# Reshaping a minibinder against FabG

Our starting design was a 74-residue minibinder that laid a strand and a helix against FabG, the 3-oxoacyl-[acyl-carrier-protein] reductase of Enterobacteriaceae.

Target sequence: MNTFFKGKKLLVVGGTSGMGLAVARMVLEAGGSVVLTGNKKDKAEAVQKELSPLGPVAVIAANLMTEEGMETIRQEINAHHRDISLMVNAAGIFMPKGFTEHSFADYGVGSG

Starting binder: MIKLKKIYVKFKGVEEVAFFLMEGEDGPGGIFPFLFLILNEDISTDDLMDIIRKAKEFTEENIYELLYKARKKQ

Nothing here was measured: the complexes were computed, and each outcome came from assessing the predicted interface.

The binder's third strand formed backbone hydrogen bonds with FabG's Ser85, Met87, Asn89 and Met95, while its hydrophobic side chains covered nearby surface. Alongside it, the binder's helix leaned on the target helix carrying Met70, Ile73 and Ile77.

## The strand and helix around FabG's Met87

We began with Leu39→Arg, in the third strand, which underperformed the starting design in silico. Leucine had rested against the target's Ser85 and Leu86, with a backbone hydrogen bond to Ser85. The variant could not be placed reliably, perhaps because a charge was unwelcome beside the paired strands.

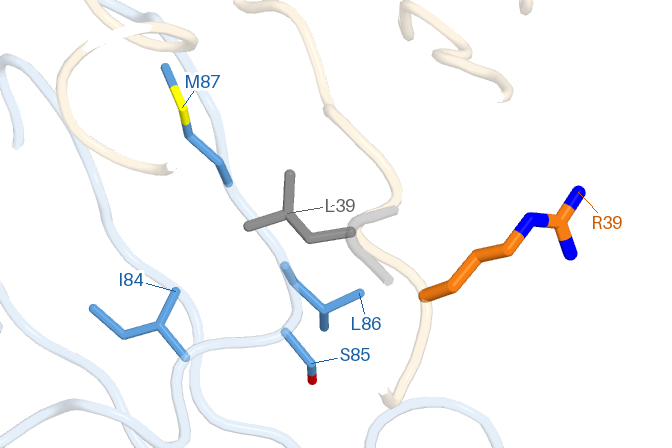
Leu39→Arg overlaid on the earlier pose, with the old side chain gray, the new one orange, and target residues Ile84 to Met87 blue. These views use one predicted model apiece and draw its polar contacts as dashes; some don't hold up in repeat predictions, and the text doesn't count them.

In round two, the helix replacement Ile51→Val was predicted to be advantageous and was carried forward. Valine, one carbon smaller, still touched FabG's Met87. The binder shifted: its Leu39 reached the target's Ile84, and its Thr59 took over from Ala55 in hydrogen bonding to the target's Asn89. Less bulk may have let the helix settle differently.

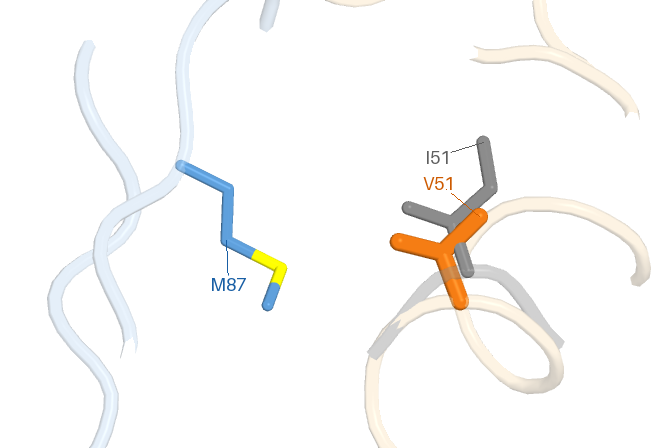
Ile51→Val beside the target's Met87.

Further along the helix, Lys56→Glu underperformed the best design so far. Lysine had only grazed FabG's Met65 and Asn89, and glutamate found no lasting partner as the pose moved. Such faint contacts did little to explain the loss.

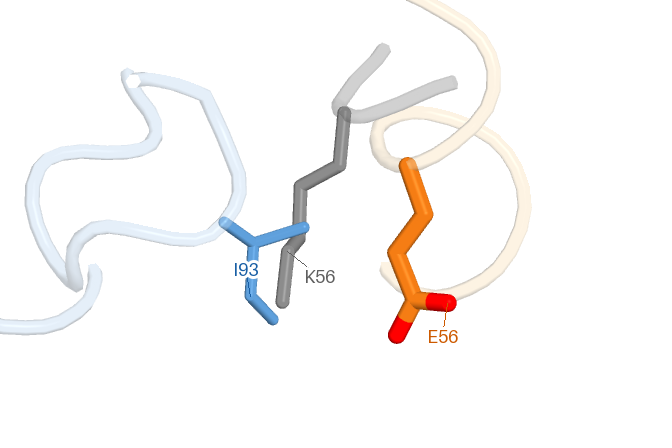
Lys56→Glu near the target's Ile93, with the old binder overlaid on the new pose.

Round four, Leu37→Asp/Arg53→Trp, was predicted to be severely damaging. The binder's Leu37 had packed against and paired backbones with FabG's Met87, while its Arg53 had formed a salt bridge to FabG's Glu67 and touched Met70. No dependable pose remained. Burying a charge, losing the salt bridge, or both could have been responsible.

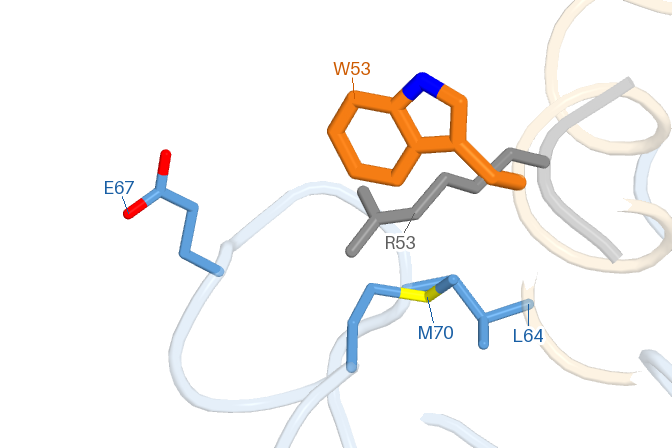
Arg53→Trp with the target's Leu64, Glu67 and Met70.

Next, Leu48→Phe in the helix underperformed in silico. The ring kept leucine's contacts with the target's Ile77 and Ile84 and added Leu11 and Met87. But the binder moved, and its Leu39, Thr45 and Val51 each lost packing, suggesting that the ring made room at its neighbours' expense.

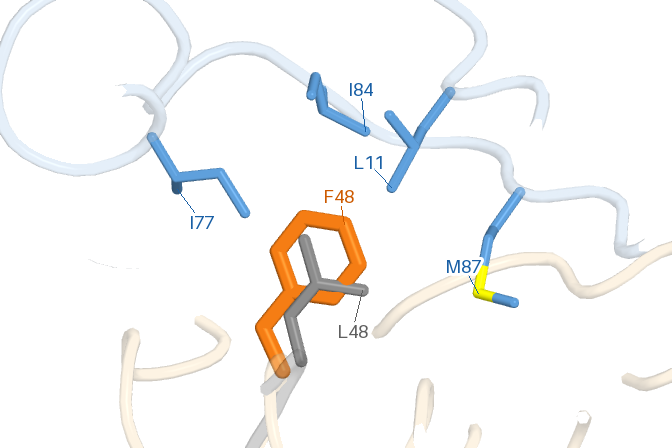
Leu48→Phe among the target's Leu11, Ile77, Ile84 and Met87.

## The third strand's ends, the termini and the helix face

Pro33→Val/Lys56→Glu was predicted to be tolerated, with no real gain, and was not kept. At binder position 33, valine offered a backbone NH that proline lacked, and the backbone hydrogen bond moved from FabG's Ala91 to Ile93 while packing on Met95 persisted. Glutamate merely brushed the target's Asn89. Since Lys56→Glu alone had underperformed, valine may have offset its cost.

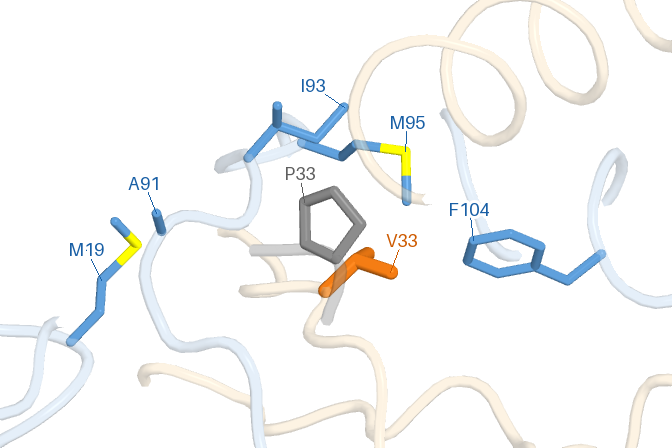
Pro33→Val with target residues including Ala91, Ile93 and Met95.

Round seven, Met1→Asp/Lys72→Leu, came out about level in silico and was set aside. These positions lay near the binder's two ends, and neither held a steady target contact before or after, which probably explained the indifference.

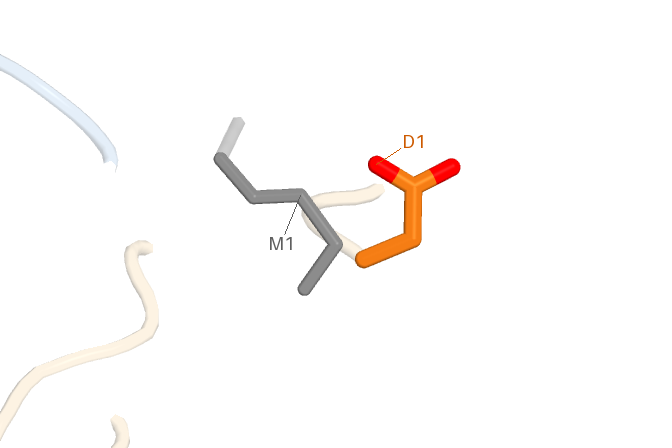
Met1→Asp, with the old binder overlaid on the new pose and no target residue close enough to draw.

Back in the helix, Met49→Gln underperformed by a wide margin. Methionine had nestled against FabG's Met70, Ile73 and Arg74, whereas the variant had no convincing placement. The two side chains were similar in length, so the likely problem was a polar amide in a largely greasy site.

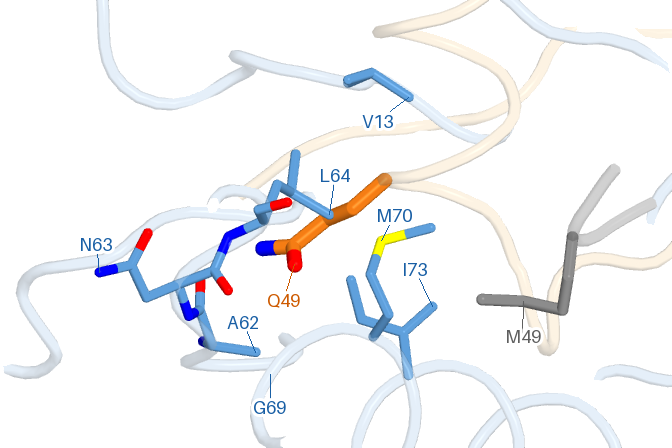
Met49→Gln overlaid on the earlier pose, near target residues including Val13, Leu64, Met70 and Ile73.

Leu39→Ser/Glu41→Lys was predicted to be highly damaging, leaving the pose uncertain. The binder's Leu39 had covered FabG's Ile84 through Met87, while its loop residue Glu41 had no stable partner. Lost leucine packing was the more obvious suspect, although the charge reversal was never tested separately.

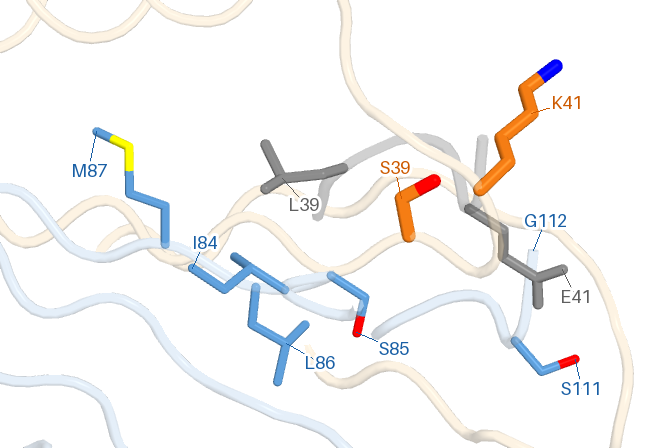
Leu39→Ser/Glu41→Lys overlaid on the earlier pose, with the target's Ile84 to Met87, Ser111 and Gly112.

In round ten, Leu39→Gln alone also underperformed heavily. Where leucine had packed along the target strand and paired with Ser85, glutamine gave no trustworthy arrangement. Arginine, serine and glutamine could all, in principle, make that backbone bond, so the position seemed to need a hydrophobic side chain too.

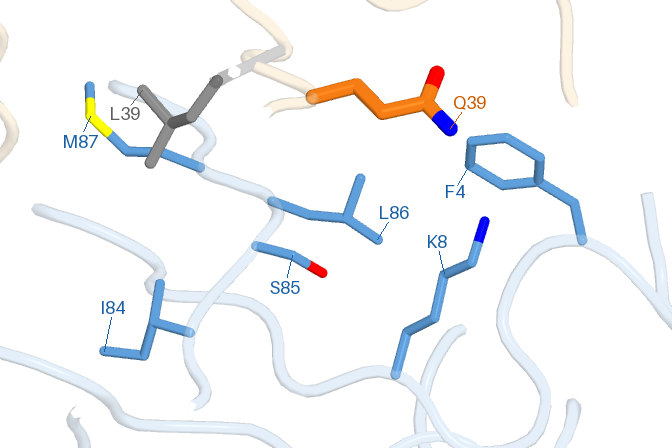
Leu39→Gln with the target's Phe4, Lys8 and Ile84 to Met87.

On the binder's first strand, Leu4→Met was predicted to be tolerated but was not adopted. Leucine had only skimmed FabG's Asp106, and methionine held no contact, so there was apparently little to lose.

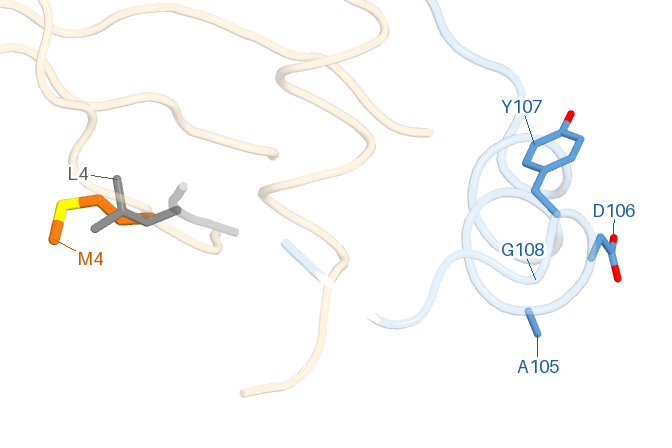
Leu4→Met near the target's Ala105 to Gly108.

## The central strand and FabG's Asn89 to Tyr107 stretch

Round twelve, Leu37→Phe/Leu48→Phe, outperformed the best design so far in silico, and both replacements joined Val51. The binder's Phe37 preserved the backbone bond and packing with FabG's Met87, while its Phe48 again reached FabG's Leu11, Ile77, Ile84 and Met87.

Recall that Phe48 alone had underperformed, so adding Phe37 made the difference in this setting. The rings may have fitted around Met87 better together, but Phe37 was never tried alone, and the shifted pose lost contacts as well as gaining them.

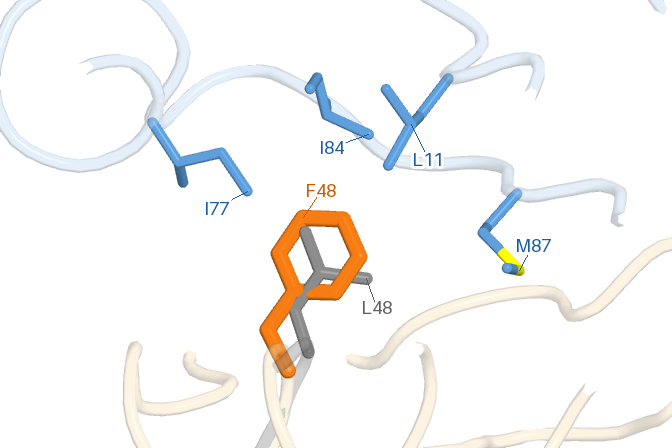
Leu48→Phe in the paired replacement, with the target's Leu11, Ile77, Ile84 and Met87.

The helix replacement Glu60→Phe was predicted to be damaging. Glutamate had hardly reached FabG's Gly92 and Ile93, whereas the ring packed against its Phe94 and Pro96. Meanwhile the binder's Ile2, Phe36 and Lys56 each lost packing, which may have outweighed the gains.

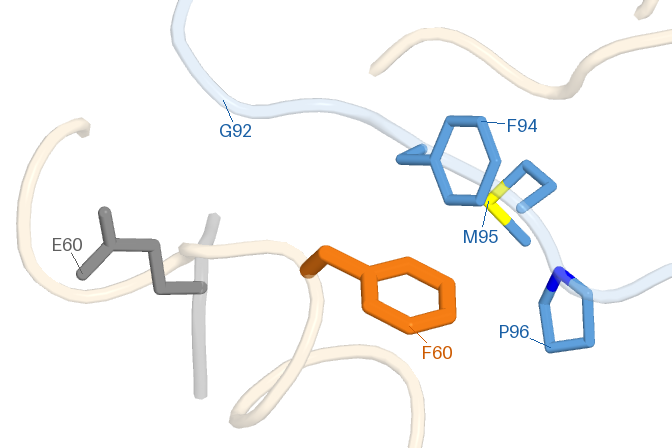
Glu60→Phe near the target's Gly92, Phe94, Met95 and Pro96, with the old binder overlaid on the new pose.

With Ile31→Thr/Thr45→Ile, the prediction was essentially unchanged, and neither was kept. In the strand, Thr31 retained packing on FabG's Phe104 and Tyr107 and added hydrogen bonds to the backbone of Thr100 and His102. In the helix, Ile45 gave up hydrogen bonds to FabG's Asn78 and Arg82 but reached Ile77. The two may have been neutral individually or cancelled out.

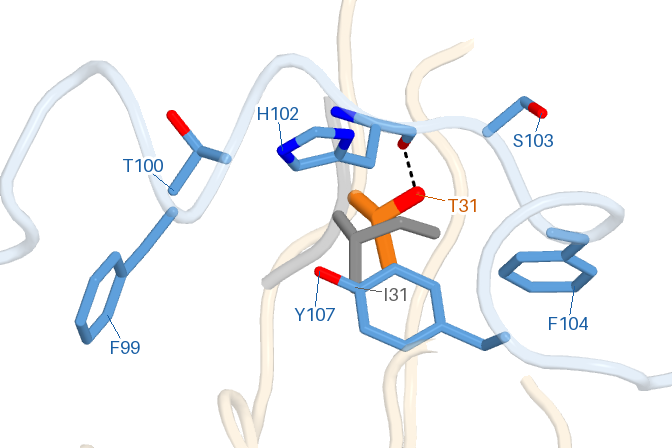
Ile31→Thr with target residues including Thr100, His102, Phe104 and Tyr107.

Then Leu35→Trp, midway along the third strand, underperformed badly in silico. Leucine had made only glancing contact with FabG's Met87 and Val88. Tryptophan reached Ile93 instead, and the binder shifted, losing contacts at its first two residues. The indole was plausibly too bulky for the earlier arrangement.

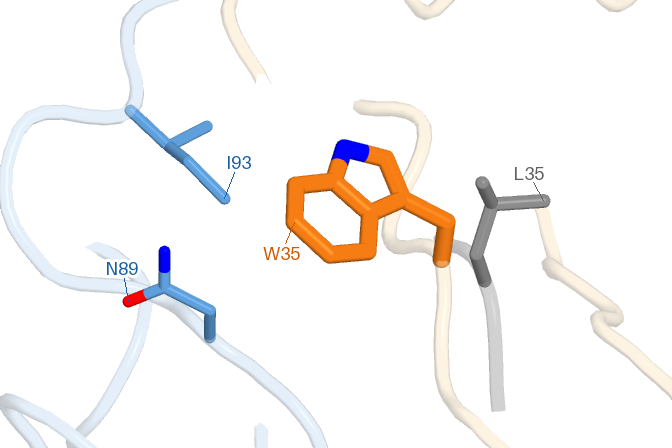
Leu35→Trp beside the target's Asn89 and Ile93.

Round sixteen applied Lys56→Glu to the current design, where it was predicted to be strongly damaging. Lysine now lay against FabG's Asn89, and with glutamate no reliable pose emerged. That closer contact may explain why the same replacement cost more than in round three.

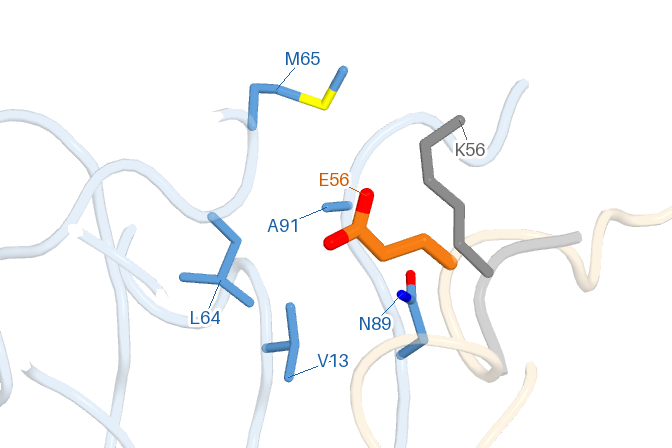
Lys56→Glu overlaid on the earlier pose, near target residues including Leu64, Met65 and Asn89.

## The binder's N-terminus and strands

Met1→Ile/Phe37→Val underperformed sharply. The binder's first residue left FabG's Phe5 and Met26 for Tyr107, and its Ile2 lost hold of FabG's Phe104 and Val109. Val37 still paired with and packed against the target's Met87. Either the new terminus or the missing ring could have driven the rearrangement.

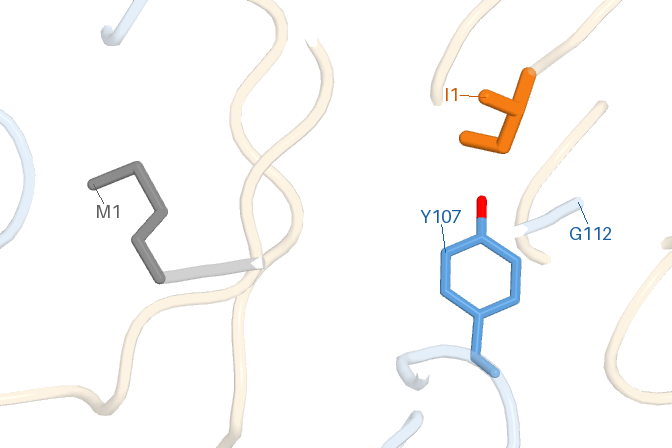
Met1→Ile near the target's Tyr107 and Gly112, with the old binder overlaid on the new pose.

In the third strand, Pro33→Ile was predicted to be damaging. Proline had no persistent contact in this design, while isoleucine paired with the backbone of FabG's Ile93 and touched Met95 and Phe104. However, the binder moved, and its Met1 and Ile2 lost packing. As with valine earlier, a branched residue seemed to reseat the strand, with a net effect that may have depended on the surrounding design.

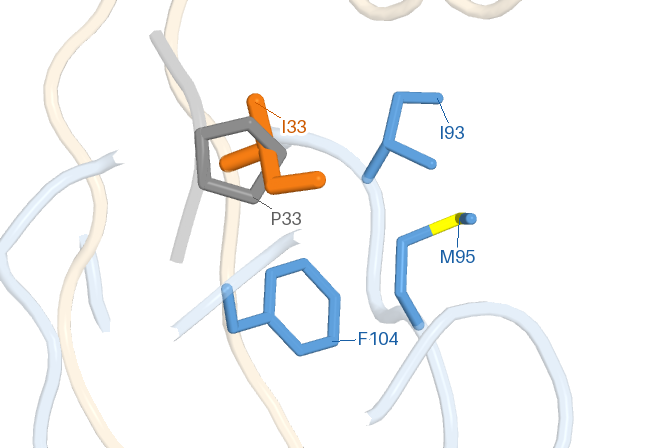
Pro33→Ile with the target's Ile93, Met95 and Phe104.

In round nineteen, Ile2→Val in the first strand outperformed the best design so far in silico and was kept. Valine maintained the contacts with FabG's Phe104 and Val109. The binder's Ala18 gained packing on FabG's Phe4, while its Phe48 and Lys72 each lost a contact, so the contacts offered no clear explanation.

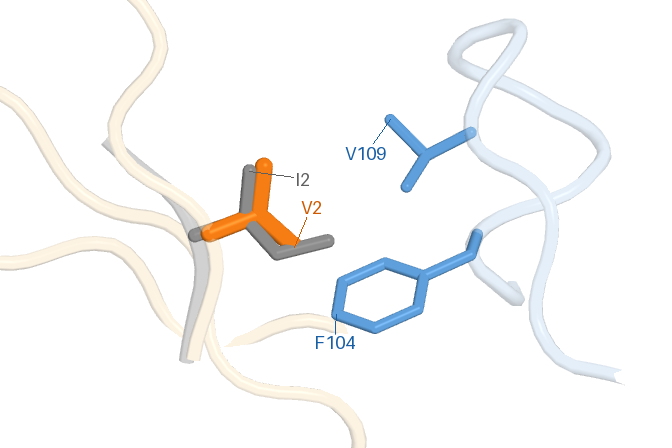
Ile2→Val between the target's Phe104 and Val109.

## The whole interface

The best design overall carried Ile2→Val/Leu37→Phe/Leu48→Phe/Ile51→Val. It far outperformed the start in silico, and its interface was predicted with confidence.

Final binder: MVKLKKIYVKFKGVEEVAFFLMEGEDGPGGIFPFLFFILNEDISTDDFMDVIRKAKEFTEENIYELLYKARKKQ

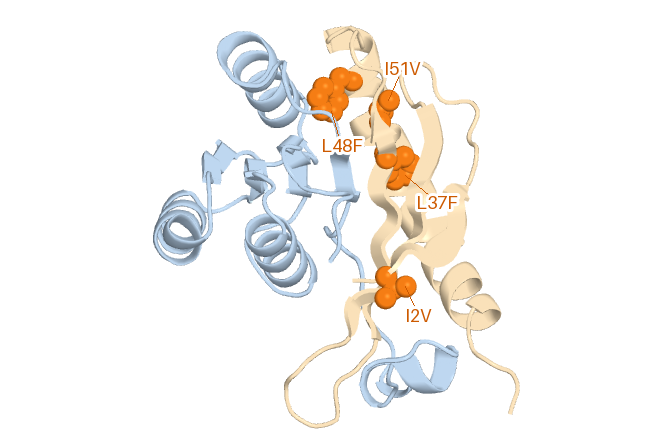
The final complex, with the target pale blue, the binder pale orange and the side chains that differ from the start as orange spheres.

So what did FabG want from a binder? The predictions favored a strand paired with its Ser85 and Met87 and lined with hydrophobic side chains: phenylalanines at binder positions 32, 34, 36 and 37, isoleucine at 38 and leucine at 39. On the binder's helix they favored methionine at 49, a compact valine at 51 and lysine over glutamate at 56, with phenylalanine at 48 favored only alongside Phe37. At position 2, valine was preferred to isoleucine against the target's Phe104 and Val109.

The predictions argued against polar or charged side chains at binder positions 39 and 49, tryptophan at 35, phenylalanine at 60, and aspartate at 37 combined with tryptophan at 53. Larger side chains often won local contacts while others were lost elsewhere, so the favored size was the one that suited the whole modelled interface.